Antibody substitutions against a bacterial butyrate kinase

The target is a bacterial butyrate kinase, possibly just one domain of the enzyme. The site is a stretch of beta strands with neighbouring helix and loop residues, where hydrophobic and charged side chains lie side by side.

Target sequence: MSKIFKILTINPGSTSTKIAVFDNEDLVFEKTLRHSSEEIGKYEKVSDQFEFRKQVIEEALKEGGVKTSELDAVVGRRRTS

Starting antibody Fv: VH: EVQLVQSGAEVKKPGESLKISCKGSGYNFTTYSIGWVRQMPGKGLEWMGIIRVGRSITRYSPSFQGQVTISADKSITTAYLQWSSLKASDTAMYYCARRTPNLNTLKLDLWGQGTLVTVSS VL: DIVMTQTPLSSPVTLGQPASISCRSSQSLVFSDGTTFLSWLQQRPGQPPRLLIYEVSNRDSGVPDRFSGSGAGTDFTLKISRVEAEDVGVYYCMQTREYPYTFGGGTKVEIK

Structure prediction before any mutation:
Amino acid sequence: MSKIFKILTINPGSTSTKIAVFDNEDLVFEKTLRHSSEEIGKYEKVSDQFEFRKQVIEEALKEGGVKTSELDAVVGRRRTS
Amino acid sequence: EVQLVQSGAEVKKPGESLKISCKGSGYNFTTYSIGWVRQMPGKGLEWMGIIRVGRSITRYSPSFQGQVTISADKSITTAYLQWSSLKASDTAMYYCARRTPNLNTLKLDLWGQGTLVTVSS
Amino acid sequence: DIVMTQTPLSSPVTLGQPASISCRSSQSLVFSDGTTFLSWLQQRPGQPPRLLIYEVSNRDSGVPDRFSGSGAGTDFTLKISRVEAEDVGVYYCMQTREYPYTFGGGTKVEIK
């Protein structure tokens, strides 16, 4: 049997982060996580902003019925509009 | 054209089985969910259940759990609603509707034309 | 289950006059991300339901601007600014905040 690769894509923007989960090429769900510039601005270090986004993304994965342990890859991109 | 086309009207007797269909075209069928809605004669709308087509994961409203089976065949872009043993109280109009995979909206933006099922002795 | 209560049950309206339909949910339709999962559907006589409004106030594609939605939390309103003959039918509010999805009992708009 061919393995289904479960992929999380992350596209951060200035006030939002768009995520999507795929089973191979098939979209499972997508969600835009909105956050204010004020919320992001509370974190001076890039690593702290990453941890904040990680927490929000993990909550969205639960909502979409996907466990982080099921993921085979996480693919990120720089901000896009 | 983006559309959901349902199978034709059915006249059945109590105790018979039935499988009605909802064919999606003009869009990526596997990325959307398909929900089923019942409308009894002269009544409002009732949510029956939904299938996430790409993962073949179904979820039923409690009052329909065990009463119907929802399924899909991705190869022919078709979802199904089926009964193993019809009752007269199953007489109704049945609609399919697609739900977006976007968790921010969960909107039902496309509806089939309906399938009238009449169950009488 | 979230109970959706619509008023009125019937709304006879003179052509060109406004109509207003209320929908109340038994609990908040606001999700943790701030989204409010309330939609409005139109069902013309003999036709399937059609999406009019999603997320309280967003008109779906092709929906005339005489339809508007408003509200927050548990109280929502659909307004038709100038009723036309083609607006005759039954209107349903629907929540997708939590499963199972539920509908209001419907409001019949008719010309008097």
């Amino acid at each position: 049997m061919s393995k289904i690769f479960k992929i999380l894509t992350i596209n951060p923007g200035s006030t939002s982060t768009k995520i999507a989960v795929f089973d191979n090429e098939d979209l499972v769900f997508e969600k835009t996580l909105r956050h204010s510039s004020e919320e992001i601005g509370k974190y001076e270090k890039v690593s702290d902003q990453f941890e904040f986004r990680k927490q929000v993304i993990e909550e969205a994965l639960k909502e979409g019925g996907v466990k982080t342990s099921e993921l085979d890859a996480v693919v990120g991109r720089r901000r896009t509009s | 054209e983006v559309q959901l086309v349902q199978s034709g009207a059915e006249v059945k007797k109590p105790g018979e089985s039935l499988k009605i269909s909802c064919k999606g075209s003009g869009y990526n069928f596997t990325t959307y969910s398909i929900g089923w809605v019942r409308q009894m004669p002269g009544k409002g709308l009732e949510w029956m259940g939904i299938i996430r087509v790409g993962r073949s994961i179904t979820r039923y409203s409690p009052s329909f759990q065990g009463q119907v089976t929802i399924s899909a065949d991705k190869s022919i872009t078709t979802a199904y609603l089926q009964w193993s043993s019809l009752k007269a109280s199953d007489t109704a109009m049945y609609y399919c509707a697609r739900r977006t995979p976007n968790l921010n909206t969960l909107k039902l933006d496309l509806w089939g034309q309906g399938t009238l099922v009449t169950v009488s002795s | 289950d979230i109970v959706m209560t619509q008023t009125p049950l019937s709304s006879p309206v003179t052509l060109g006059q406004p109509a207003s339909i209320s929908c109340r949910s038994s609990q908040s339709l606001v999700f943790s991300d701030g989204t409010t999962f309330l939609s409005w559907l139109q069902q013309r006589p003999g036709q399937p339901p059609r999406l009019l409004i999603y997320e309280v106030s967003n008109r779906d594609s092709g929906v005339p601007d005489r339809f508007s939605g408003s509200g927050a939390g548990t109280d929502f309103t659909l307004k038709i600014s100038r009723v036309e003959a083609e607006d005759v039918g039954v209107y349903y509010c629907m929540q997708t905040r939590e499963y199972p999805y539920t509908f209001g009992g419907g409001t019949k708009v008719e010309i008097k």

All structures and binding outcomes here are computed predictions, with no laboratory measurement behind them. Antibody residues are marked VH or VL and numbered sequentially along each chain, not by an antibody scheme. Each mutant is made from the baseline, the best design so far, and compared with it.

Problem: What does VH R55M, in CDR-H2, do to the starting design?

Solution: Predicted affinity is about unchanged, and the baseline stays. VH Arg55 packs against target Val28 and forms a salt bridge with Asp23, but also lies near the target's positive Lys6. Methionine keeps only the Val28 contact, so losing the attraction may be offset by losing the repulsion.

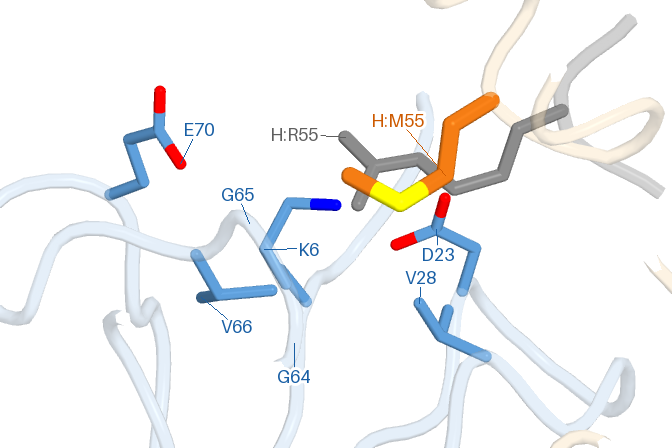
VH R55M, with the old side chain gray, the new one orange, and target residues including Lys6, Asp23 and Val28 blue. Only one of the repeated predictions is pictured each time, with dashes for its possible hydrogen bonds; the discussion ignores those that don't recur across predictions.

Problem: How does a small polar residue fare there, in VH R55S?

Solution: Predicted affinity decreases sharply, and the model cannot place the antibody with confidence. Since methionine does without the salt bridge, the likelier trouble is that serine is too short to cover target Val28.

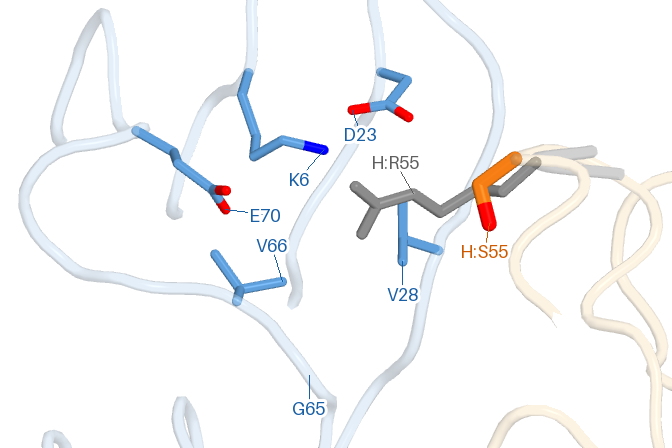
VH R55S beside target Lys6, Asp23 and Val28.

Problem: What about an aromatic ring, with VH R55Y?

Solution: This substitution is predicted to impair binding severely. No reliable pose shows whether tyrosine reaches target Val28. Bulk alone seems insufficient, and a rigid ring may not fit where flexible arginine and methionine do.

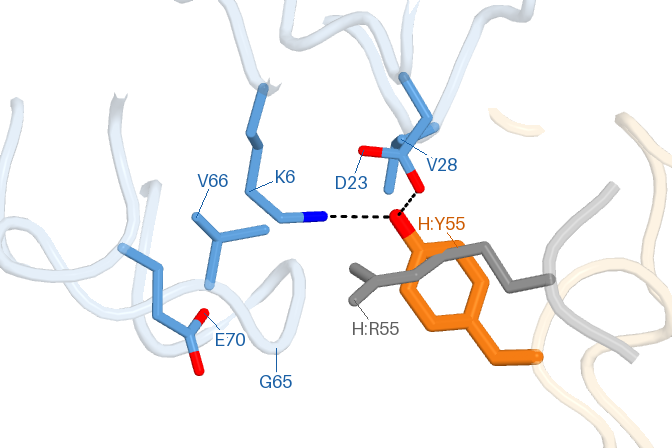
VH R55Y with target Asp23, Val28 and Glu70.

Problem: What follows from VH P101N, in CDR-H3?

Solution: The mutant is less likely to bind, by the model. VH Pro101 rests against target Leu27, and its backbone hydrogen-bonds to that of target Glu30. With asparagine the pose is uncertain, perhaps because proline supplies both a nonpolar surface and a restraint on the loop.

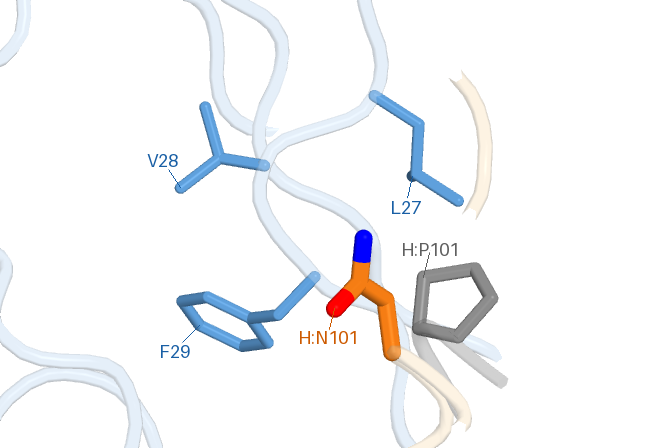
VH P101N near target Leu27, Val28 and Phe29.

Problem: What is the effect of removing a charge from CDR-L1 with VL D33N?

Solution: The modelled interface deteriorates greatly. VL Asp33 forms a salt bridge with target Lys31, whereas the mutant has no dependable docking arrangement. Asparagine is nearly the same shape as aspartate, which suggests that the negative charge is what counts.

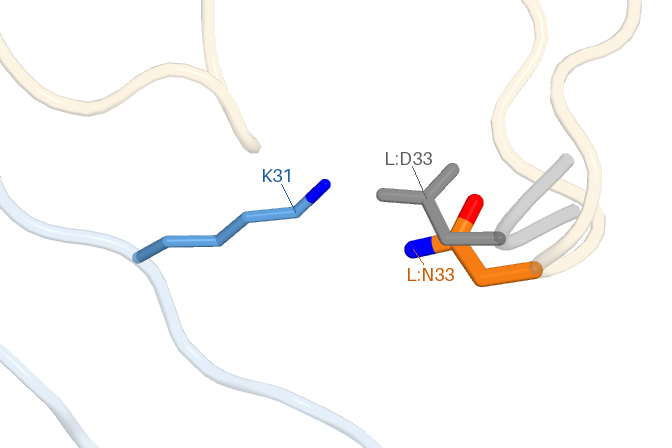
VL D33N laid onto the baseline pose, with target Lys31.

Problem: How does a longer amide in CDR-H3, VH N104Q, compare?

Solution: Predicted affinity decreases steeply. VH Asn104 lies against target Lys31 and Thr32 and hydrogen-bonds to the Thr32 backbone. The mutant's placement is unresolved, but an extra methylene could carry the amide past that partner.

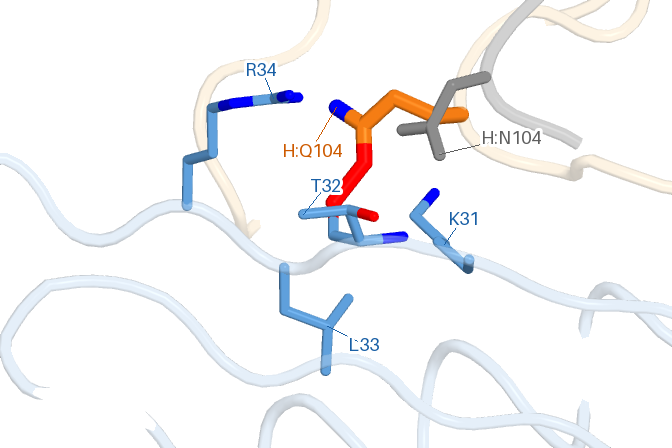
VH N104Q with target Lys31, Thr32 and Arg34.

Problem: And if that side chain is removed, in VH N104G?

Solution: By the model, binding becomes far less likely, and no convincing complex emerges. Glycine has no side chain to lay against target Lys31 and Thr32, and it may loosen the loop. Together with glutamine, it points to a need for a polar group at asparagine's reach.

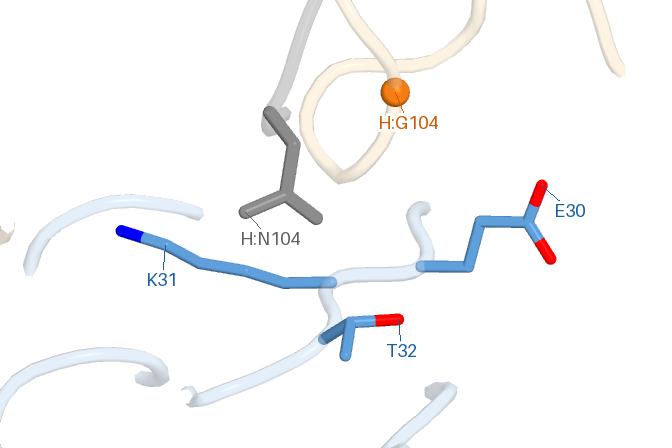
VH N104G overlaid on the baseline pose, with target Glu30, Lys31 and Thr32.

Problem: What happens when VH L103I swaps a CDR-H3 leucine for its isomer?

Solution: The swap is predicted to impair binding greatly. VH Leu103 nestles among target Phe29, Lys31 and Glu63 while pairing its backbone with that of Glu30. Isoleucine yields no trustworthy pose; branching nearer the backbone may disturb both the packing and the pairing.

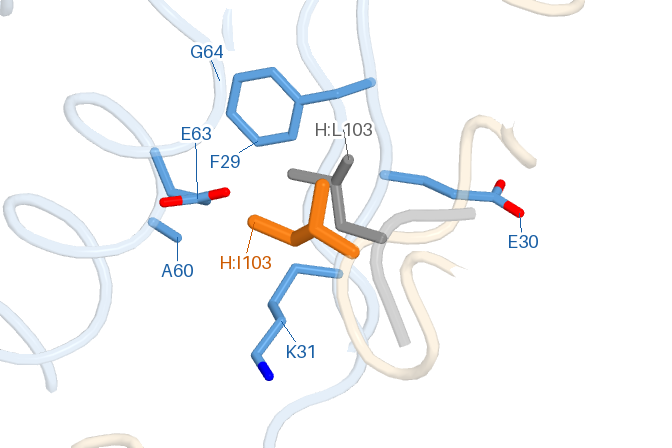
VH L103I among target Phe29, Glu30, Lys31 and Glu63.

Problem: How does the same position respond to VH L103H?

Solution: Predicted affinity decreases by a wide margin, and the binding mode is left in doubt. A flat, polar ring is probably a poor replacement for leucine against target Phe29 and the hydrocarbon stems of Lys31 and Glu63.

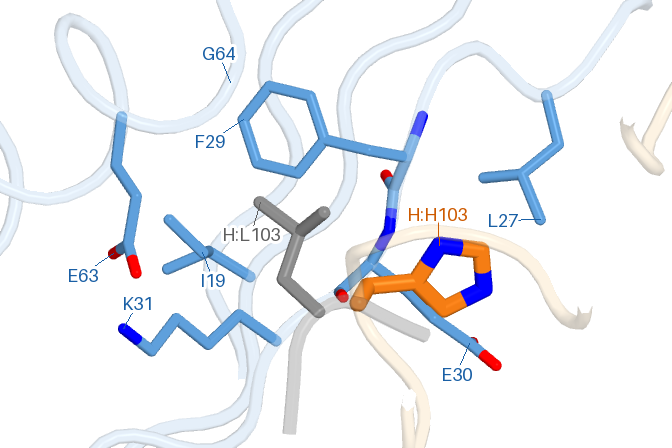
VH L103H superimposed on the baseline pose, with target Phe29, Lys31 and Glu63.

Problem: What comes of trading a ring for a positive charge in CDR-L1, with VL F31R?

Solution: Predicted affinity increases, and this mutant becomes the baseline. VL Phe31 simply leans on target Glu63. Arginine retains that contact and adds a salt bridge to it, so the gain plausibly comes from answering the acid's charge.

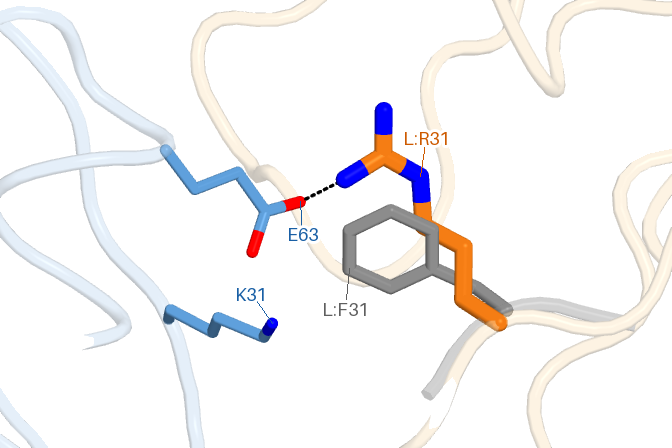
VL F31R beside target Lys31 and Glu63.

Problem: With VL F31R in place, what does VH L103Y do?

Solution: The modelled interface deteriorates badly, and leucine stays. Its contacts with target Phe29, Lys31 and Glu63 give way to an uncertain pose. Tyrosine may be too large, and the isoleucine and histidine results likewise suggest a space suited to leucine's shape.

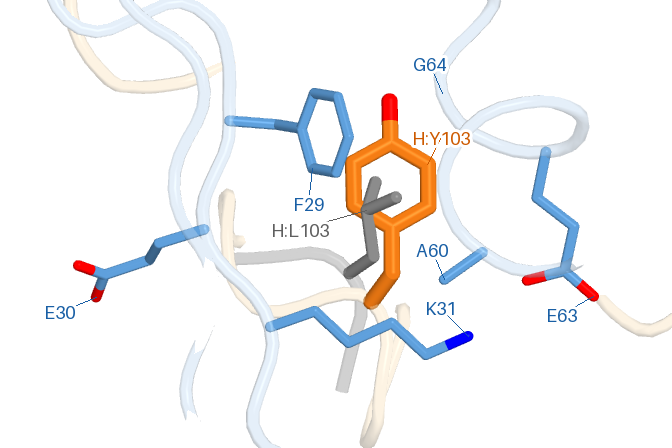
VH L103Y with target Phe29, Lys31, Ala60 and Glu63.

Problem: How does VH R52I, in CDR-H2, fare?

Solution: The model finds this mutant much less likely to bind and settles on no clear pose. VH Arg52 hydrogen-bonds to the backbone of target Gly64, at the end of a helix. Isoleucine's shorter, nonpolar side chain cannot make that bond, which may explain the loss.

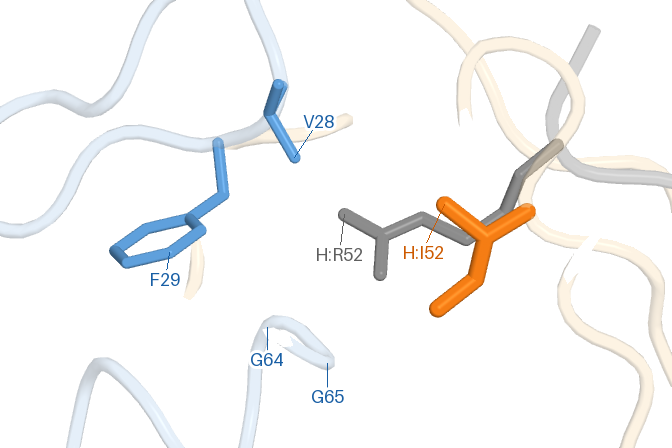
VH R52I near target Phe29, Gly64 and Gly65.

Problem: What does another acid in CDR-L1, VL T35D, bring?

Solution: It is predicted to improve binding, making VL F31R+T35D the baseline. VL Thr35 has no consistent target contact, and aspartate only grazes target Lys31. Meanwhile VL Asp33 now sits near the like charge of target Glu63. These contacts do not readily explain the gain, though longer-range attraction to Lys31 may contribute.

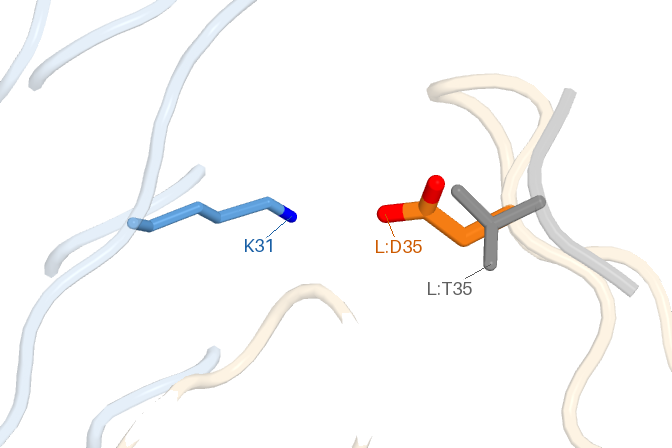
VL T35D and target Lys31.

Problem: What happens when VH G54V adds a side chain to CDR-H2?

Solution: The modelled interface improves, and the substitution joins VL F31R+T35D in the baseline. Glycine makes no lasting contact, whereas valine packs against target Val28. Elsewhere, VH Thr30 comes to rest on target Asp26. Covering more hydrophobic surface is a plausible source of the benefit.

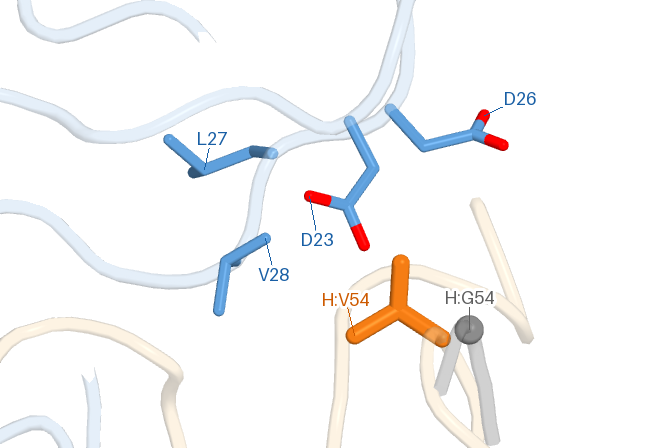
VH G54V with target Asp26, Leu27 and Val28.

Problem: What is the effect of an acid in CDR-H3, with VH N102D?

Solution: Predicted affinity holds roughly level, so the baseline keeps asparagine. Both residues pack against target Glu30, although aspartate sets a negative charge beside it, and VL Arg31 now lies near the positive target Lys31. The retained packing may matter more than these repulsions.

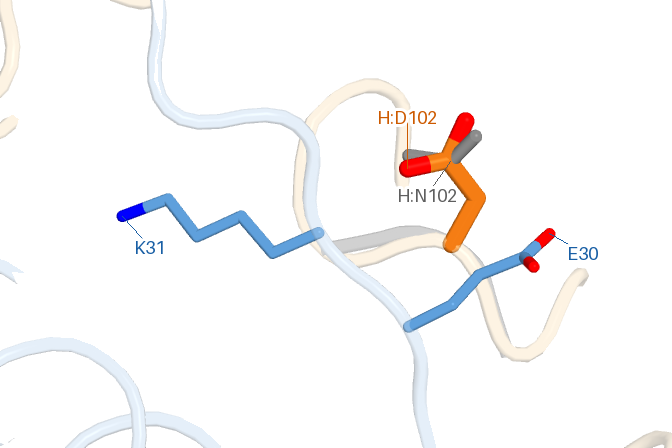
VH N102D beside target Glu30 and Lys31.

Problem: How does VH T31L, a more hydrophobic residue in CDR-H1, compare?

Solution: Predicted affinity decreases greatly, and the substitution is not kept. Leucine touches target Leu27, as threonine does, but VH Thr30 loses target Asp26 while VL Ser32 gains a hydrogen bond to target Glu59. The larger side chain may shift the antibody, though the contacts alone hardly account for so large a drop.

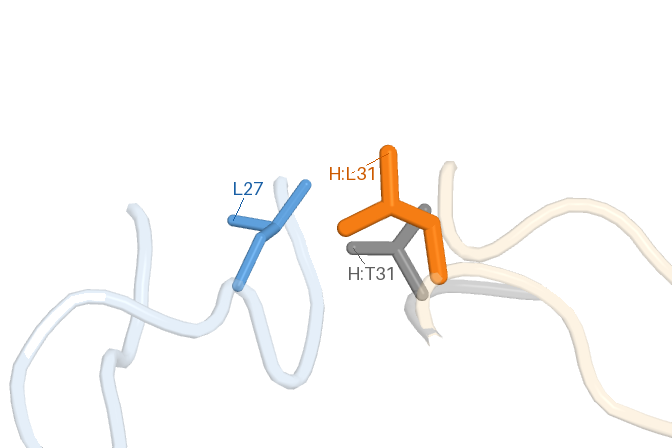
VH T31L and target Leu27.

The best design overall combines VH G54V with VL F31R+T35D, and by the model it is far more likely to bind than the start.

Final design: VH: EVQLVQSGAEVKKPGESLKISCKGSGYNFTTYSIGWVRQMPGKGLEWMGIIRVVRSITRYSPSFQGQVTISADKSITTAYLQWSSLKASDTAMYYCARRTPNLNTLKLDLWGQGTLVTVSS VL: DIVMTQTPLSSPVTLGQPASISCRSSQSLVRSDGDTFLSWLQQRPGQPPRLLIYEVSNRDSGVPDRFSGSGAGTDFTLKISRVEAEDVGVYYCMQTREYPYTFGGGTKVEIK

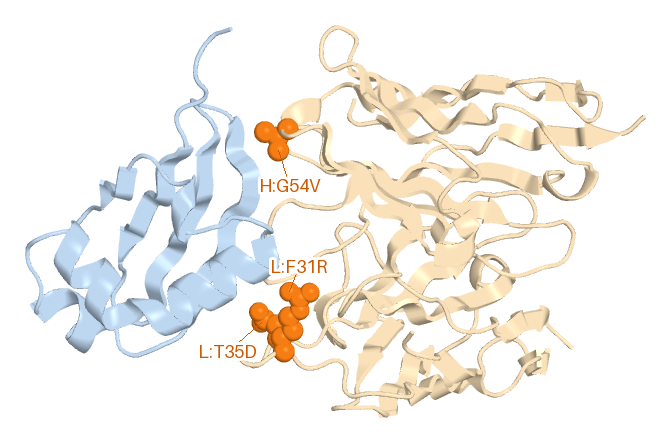
The whole final complex, with the target pale blue, the antibody pale orange, and the side chains of VH G54V and VL F31R+T35D as orange spheres.

The predictions favor a CDR-H3 that lies closely along the target strand from Leu27 to Thr32. VH Pro101 and Leu103 pair their backbones with target Glu30 and supply nonpolar packing, while the short amide of VH Asn104 suits target Thr32. VH position 102 accepts either asparagine or aspartate.

Around that loop, they favor a long hydrogen-bond donor, VH Arg52, for target Gly64, and the small VH Thr31 against target Leu27. Target Val28 is best covered by VH Val54 and a long, flexible residue at VH position 55. Methionine serves about as well as arginine there in the starting design, though the final model has arginine bridging to target Glu70 as well as Asp23. In CDR-L1 the preference is for complementary charge: VL Arg31 for target Glu63 and VL Asp33 for target Lys31, with VL Asp35 helping for less certain reasons.

The predictions argue against neutralizing VL Asp33, making VH Arg52 nonpolar, enlarging VH Thr31 to leucine, or putting a very short or aromatic residue at VH position 55. They also disfavor reshaping VH Pro101, Leu103 or Asn104; at the last two, even close chemical relatives carry a large predicted cost.